The target is a Fis family transcriptional regulator from Mycobacteroides abscessus: MESGIRNIVLRVVHEVGSVIAVDEISTEAIRAAVTADSGAFGVALEAASLEAAIDVWITQLSNRSFSPAQRARLILTVQRGTSPFTQEIRLLHAALLRASGFDANDAAVAAHDSGASFTDIGAVLGISRQAAGFRINKLKARYG

The starting binder is a nanobody of 112 residues: EVQLVESGGGLVQAGGSLRLSCVASGITIGDGYLAWYRQPPGNERDWVATIEDSTTNYADSVKGRFTVSRDNAKNTLYLQMNSLEPEDTATYYCWDKDNDIWGQGTLVTVSS

Backbone model:
């Protein structure tokens, strides 16, 4: 039997006698794993994308130099919504998520929570001011 | 000429109340984005409150204590500030985003 190590896809292979077999994928086990995760993956993904957006903001928009310590402080204060740069960074975060094909709704809500206008949110999401207002108000009613 | 003029600032004891006014001239304030910002001494300008269309929005530090409103008949934006704390000490500015015009500010000092 020929089994190669694939660069993209790994398969679980176990030996049954002299035959190598691949376990069946269980969608029930996958669903259980998602439930057991309790949203930790989503939190980690949001944090990583925000950190990446902050790096884009530092290099492209800030017109400032940030030391590693200043960068760490900025990340913490943007996460807490206490940075004076939170509004612009959260708008950029939403724009980057949308441009990359990801859901930008949570970032847009965070931008609004920091005072961003529906006009600016609409511009970064590619929708009208009125549509942005409707979406944000509907999302905030669901969350609250 | 188009301008925004804030008034109503002053010295107030902690726990007190104050109402700020921002009168627009040369433009009619409408349902666009109007905001209050504040600049504490030695610090950057911070967002306080927004009224945009029918939606009001507040920074966490002022929620429940401050209320933004507008009176279109008087062409005026208001900020009602209750339960004032020393940390509210700042120069308060109004901003009309659509016209990109700031007022000159009104100083609020909250003593302990």
């Amino acid at each position: 039997m020929e089994s190669g190590i694939r660069n993209i896809v790994l398969r679980v292979v176990h030996e049954v006698g002299s035959v190598i077999a691949v376990d069946e994928i269980s969608t029930e086990a996958i669903r259980a794993a998602v439930t057991a995760d309790s949203g930790a993956f989503g939190v980690a993904l949001e944090a990583a994308s925000l950190e990446a957006a902050i790096d884009v903001w530092i290099t492209q928009l800030s017109n400032r130099s940030f030391s590693p310590a200043q960068r760490a402080r900025l990340i913490l204060t943007v996460q807490r919504g206490t940075s004076p740069f939170t509004q612009e960074i959260r708008l950029l975060h939403a724009a980057l998520l949308r441009a990359s094909g990801f859901d930008a709704n949570d970032a847009a809500v965070a931008a609004h929570d920091s005072g961003a206008s529906f006009t600016d949110i609409g511009a970064v999401l590619g929708i009208s001011r009125q549509a942005a207002g409707f979406r944000i108000n509907k999302l905030k009613a669901r969350y609250g | 000429e188009v301008q925004l003029v804030e008034s109503g600032g002053g010295l107030v004891q902690a726990g007190g109340s104050l109402r700020l006014s921002c009168v627009a001239s040369g433009i009619t304030i409408g349902d666009g984005y109007l905001a209050w910002y504040r600049q504490p001494p030695g610090n950057e300008r911070d967002w306080v409150a927004t009224i945009e269309d029918s939606t009001t929005n507040y920074a966490d530090s002022v929620k429940g204590r401050f209320t933004v409103s507008r009176d279109n008949a008087k062409n005026t934006l208001y900020l009602q500030m209750n339960s004032l704390e020393p940390e509210d000490t700042a120069t308060y500015y109004c901003w009309d985003k659509d016209n990109d015009i700031w007022g000159q500010g009104t100083l609020v000092t909250v003593s302990s």

The site centres on target residues H112 to D120, where two helices flank the short loop G115, A116 and S117. The helical residues R129 and N137 and the loop residue P84 extend it. The binder meets this surface with its three complementarity-determining regions (CDRs), especially CDR2, and part of its framework. Numbering is sequential along each chain and follows no antibody scheme.

All structures and binding effects here are computed rather than measured, and may be mistaken. Each mutant is made from the baseline, the best design up to that point.

## Mutant 1

Due to T50V+D53G, the predicted interaction is weakened. Both mutations lie in CDR2, where T50 only grazes target G115 and D53 forms a salt bridge with target R129. Valine removes a hydroxyl, while glycine removes the whole charged side chain. The lost charge is a plausible cause, but the mutant cannot be placed reliably on the target, so its contacts are unknown.

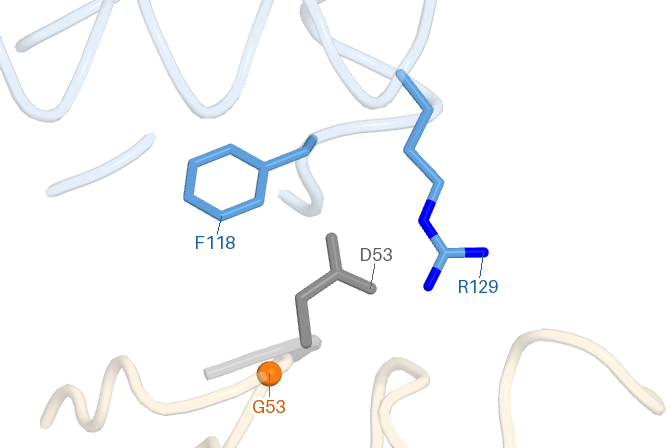
Binder mutation D53G near target F118 and R129, with the old side chain in gray, the new in orange and target residues in blue. Each close-up shows one of several predicted models, with close polar atoms joined by dashes; some don't hold up in repeat predictions, and the text doesn't count them.

## Mutant 2

Predicted affinity after G30D+N57S stands far below the baseline. G30 in CDR1 has no lasting contact, whereas N57 in CDR2 rests against target H112 and hydrogen bonds to it, including its backbone. Serine may be too short to do the same, and replacing glycine may restrict CDR1. No dependable model of the complex emerges to separate these possibilities.

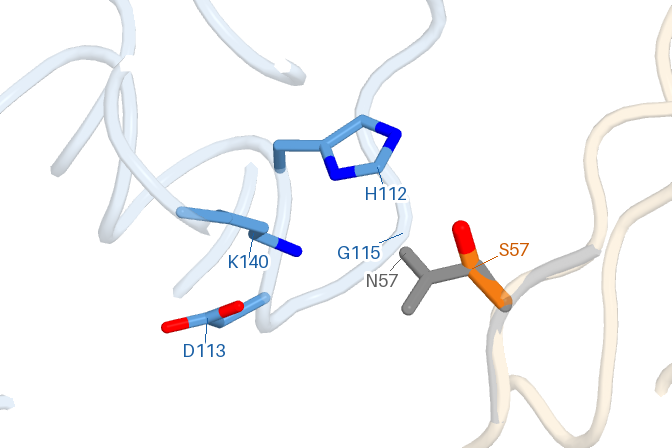
N57S overlaid on the baseline pose, near target H112, D113, G115 and K140.

## Mutant 3

Given G32N+T55Q, the binder is expected to bind much better. Position 32 in CDR1 makes no steady contact before or after. In CDR2, Q55 lies against target F118 and hydrogen bonds to target N137, just as threonine does. Elsewhere, framework D46 settles against target P84, and binder N57 stops packing against H112.

Glutamine's longer, flexible side chain may meet N137 more comfortably, but the contacts do not explain so large a gain, and neither mutation is tested alone. Both enter the baseline.

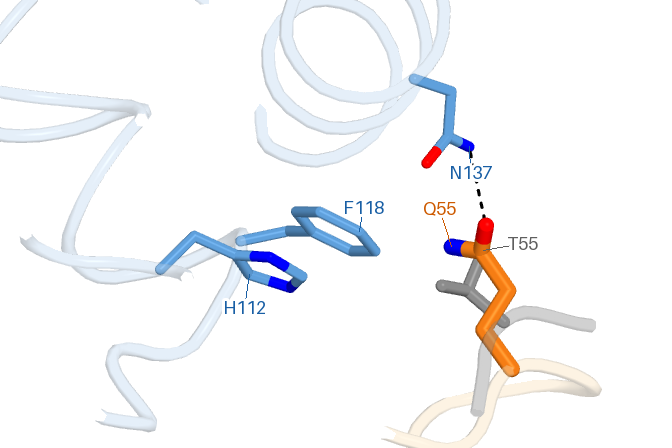
T55Q with target H112, F118 and N137.

## Mutant 4

Relative to the new baseline, Y33D+Q55V sharply lowers predicted affinity. Y33 in CDR1 hydrogen bonds to the backbone of target G115 and lies against target S117. Aspartate has neither its reach nor its flat ring, and valine at 55 cannot form a side-chain hydrogen bond to target N137. Either loss could matter, and the binding geometry is left uncertain.

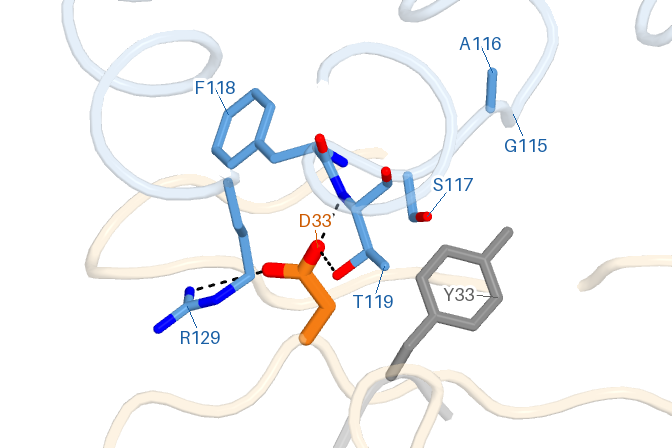
Y33D beside target G115 to T119 and R129.

## Mutant 5

With D53N+N57D+Y58W in place, the model suggests much poorer binding and offers no trustworthy arrangement of the pair. All three mutations are in CDR2. Asparagine at 53 removes the charge that pairs with target R129. Aspartate at 57 lacks the amide donor that may bond to the backbone of target H112. Tryptophan adds bulk where Y58 only brushes target D113.

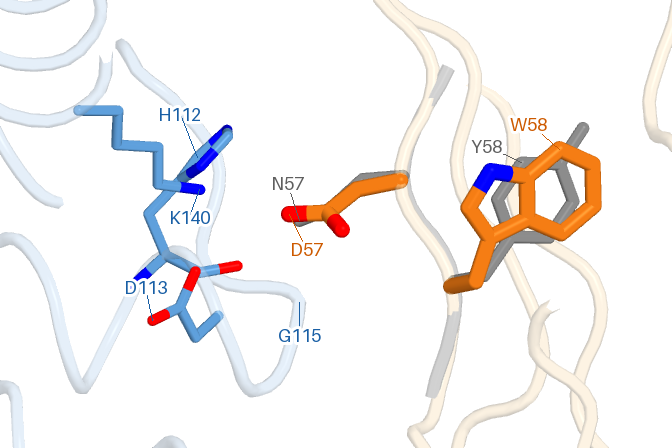
N57D+Y58W superimposed on the baseline pose, near target H112, D113, G115 and K140.

## Mutant 6

In the calculations, E52K+Q55H appears to compromise binding severely. E52 in CDR2 fits against target S117 and F118 and hydrogen bonds to the F118 backbone. A carboxylate is well suited to accept a bond from a backbone NH, which lysine cannot do. Histidine also puts a rigid ring where Q55 meets F118 and N137. With no reliable structure, these explanations remain inferences.

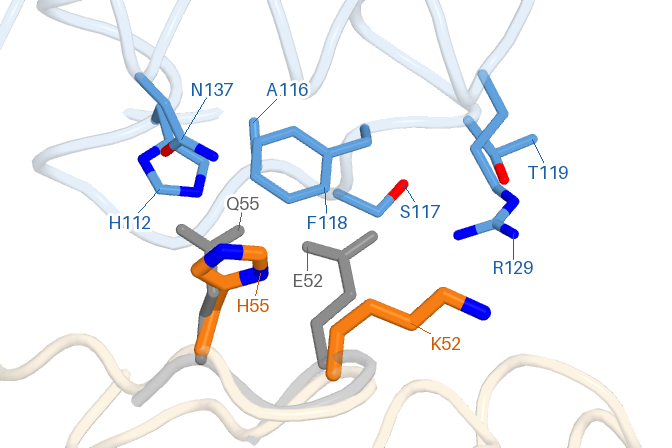
E52K+Q55H placed on the baseline pose, with target H112, A116 to T119, R129 and N137.

## Mutant 7

S54D+Q55Y undermines the modelled interaction. Position 54 in CDR2 stays free of steady contacts. Y55 keeps the hydrogen bond to target N137 and packs against both N137 and F118. Binder N57 regains closer contact with target H112, while framework D46 loses its contact with P84. The larger ring may shift the binder slightly, though the contacts give no clear cause. Touching more of the target at one position need not improve the whole design.

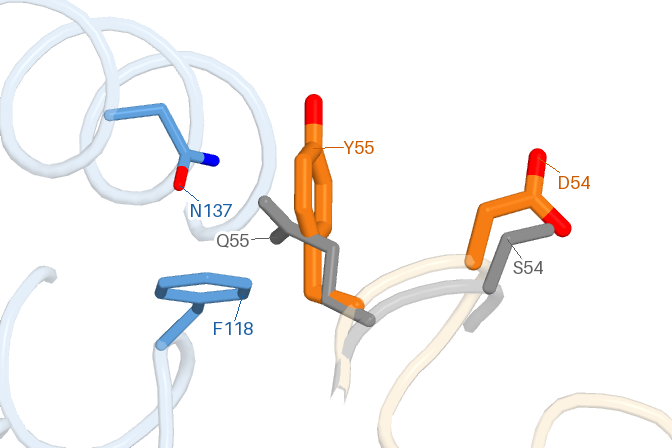
S54D+Q55Y with target F118 and N137.

## Mutant 8

Computed affinity after T50N+D53N falls well below the baseline. N50 skims target G115, much as threonine does. N53, however, only grazes target F118 and R129, so the salt bridge is gone, and binder D46 also leaves target P84. Asparagine is nearly the same size as aspartate, which suggests that charge is what matters at 53, although T50N may contribute.

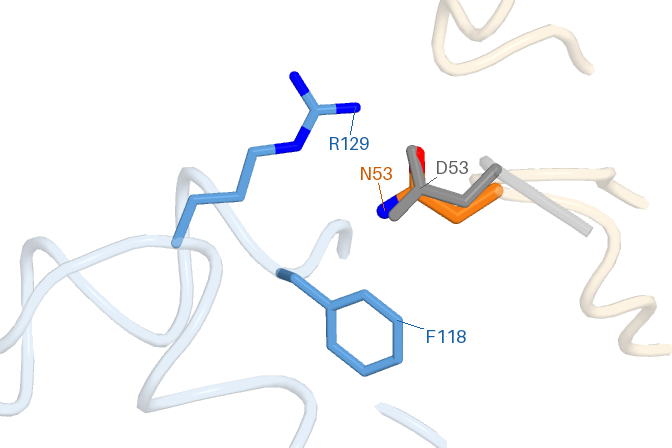
D53N beside target F118 and R129.

## Mutant 9

If the binder receives D31N+S54D+D100K, it is predicted to bind better. The positions lie in CDR1, CDR2 and CDR3 respectively, and none steadily touches the target before or after. The contacts therefore do not explain the gain, which might reflect loop shape or a less negative net charge. The presence of S54D here hints that Q55Y is the liability in mutant 7. All three mutations are carried forward.

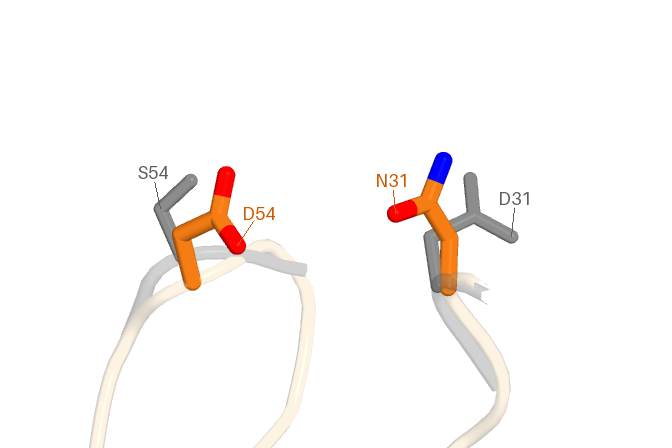
D31N+S54D, with no target residue near enough to be shown.

## Mutant 10

Against this baseline, Y33D+D53N+K97R greatly reduces predicted affinity. K97 in CDR3 lies along target S117 and forms a salt bridge with target D120. Arginine keeps the positive charge, but the other two mutations remove the ring beside S117 and the charge facing R129. The complex is too uncertain to inspect, and arginine cannot be judged in such company.

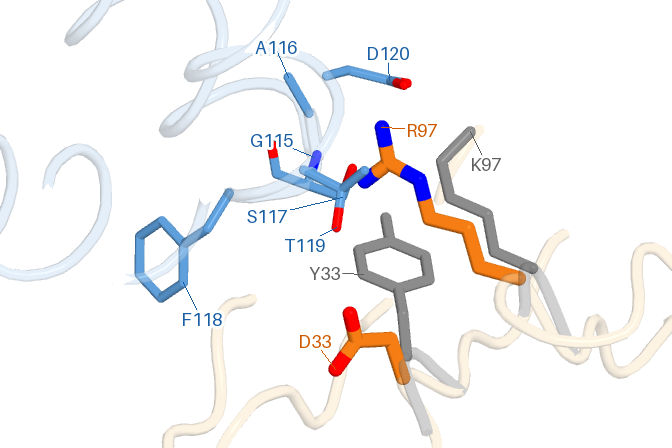
Y33D+K97R laid over the baseline pose, with target G115 to D120.

## Mutant 11

Carrying E52M+Q55H+K97T, the binder is expected to bind far worse, and it finds no well-defined position on the target. Methionine could pack against target F118 but is a poor substitute for the E52 carboxylate in hydrogen bonding. Threonine at 97 cannot form a salt bridge with target D120, and histidine again replaces the amide facing N137. Any of these may contribute.

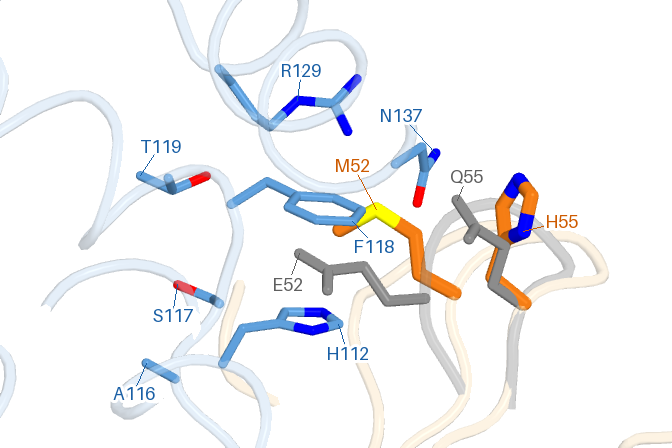
E52M+Q55H overlaid on the baseline pose, near target H112, A116 to T119, R129 and N137.

## Mutant 12

By prediction, E52T+D53E strongly impairs binding. Threonine may fall short of the target F118 backbone that E52 reaches. Glutamate at 53 retains the charge for target R129 but extends it by one carbon. Placement of these acids may thus matter as well as their presence, though no convincing complex is obtained and E52T alone could account for the loss.

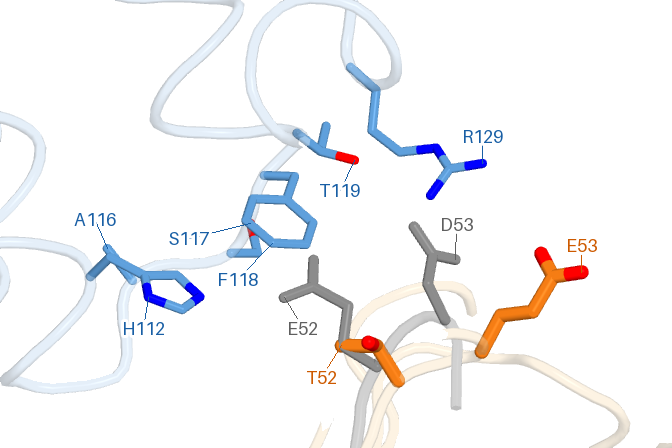
E52T+D53E set on the baseline pose, with target H112, A116 to T119 and R129.

## Mutant 13

Due to Y33R+D53N, the computed interaction is greatly weakened, leaving the binder's orientation unresolved. Arginine replaces the ring that sits at target G115 and S117 with a flexible, charged chain, while asparagine again removes the charge opposite R129. Every mutant containing D53N so far fares much worse, whatever accompanies it, consistent with a need for that salt bridge.

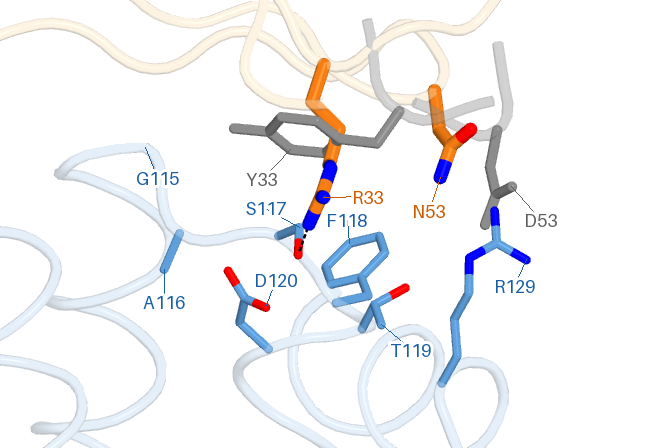
Y33R+D53N with target G115 to D120 and R129.

## Mutant 14

Predicted affinity after I29L+T50S stands above the baseline. Position 29 in CDR1 has no steady target contact in either form, and the smaller S50 gives up threonine's faint contact with G115. Binder E52 gains a hydrogen bond to target H112, while Q55 ceases to pack against F118. Serine keeps a hydroxyl in less space and may let CDR2 settle differently, but an effect of L29 on loop packing is also possible. The pair joins the baseline.

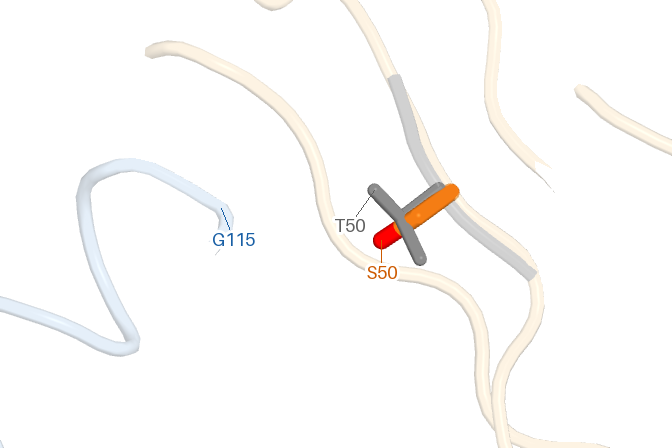
T50S near target G115.

## Mutant 15

Given N32F+Y33N, the binder is expected to bind much less well. In the current baseline, N32 lightly touches target R129, and Y33 holds the G115 backbone and lies against S117. The mutations move the aromatic ring one position along CDR1 and leave a short amide at 33. The ring evidently may not serve from its new position, although there is no reliable structure to confirm this.

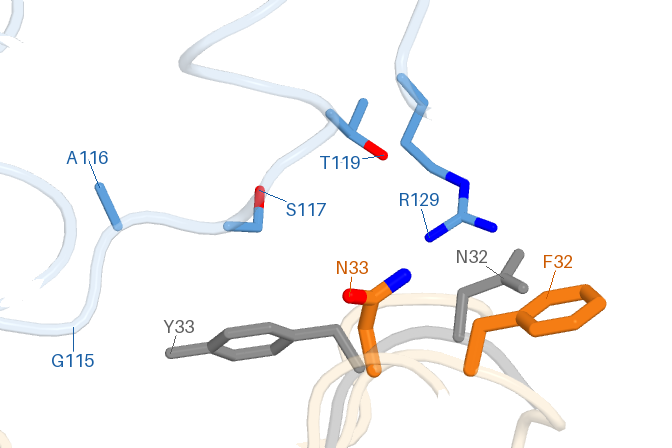
N32F+Y33N superimposed on the baseline pose, near target G115, A116, S117, T119 and R129.

## The resulting design

The best design overall is mutant 14, which carries I29L+D31N+G32N+T50S+S54D+T55Q+D100K and is predicted to bind far better than the starting nanobody: EVQLVESGGGLVQAGGSLRLSCVASGITLGNNYLAWYRQPPGNERDWVASIEDDQTNYADSVKGRFTVSRDNAKNTLYLQMNSLEPEDTATYYCWDKDNKIWGQGTLVTVSS

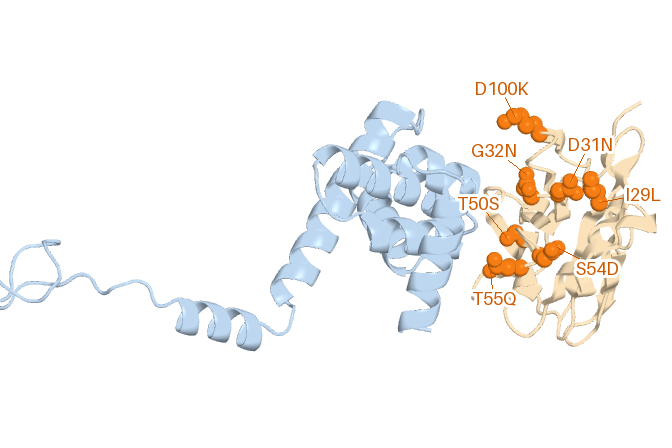
The whole final complex, with the target in pale blue, the binder in pale orange and side chains that differ from the start as orange spheres.

Its interface is modelled with confidence, and the framework takes a substantial part. Binder Y37 hydrogen bonds to target Q87, E44 pairs with R64 and packs against P84 and F85, D46 rests on P84, and W47 covers S114 and G115. None of these framework positions is mutated, so their importance is untested.

The predictions favor a binder that matches the polar groups in and around the target's H112 to D120 segment. They favor tyrosine at 33 for G115 and S117, glutamate at 52 for H112 and the F118 backbone, and aspartate at 53 for R129. They also favor glutamine at 55 for N137, asparagine at 57 for the H112 backbone, and lysine at 97 for D120. Because mutations always come in groups, each preference is an inference.

The changes to avoid, on this evidence, are removing the ring at 33, neutralizing or reversing the charges at 52 and 53, and placing a ring or a purely hydrophobic side chain at 55. Predicted gains come with these central contacts preserved, through a longer polar residue at 55, a small one at 50, and changes at positions that make little or no contact with the target.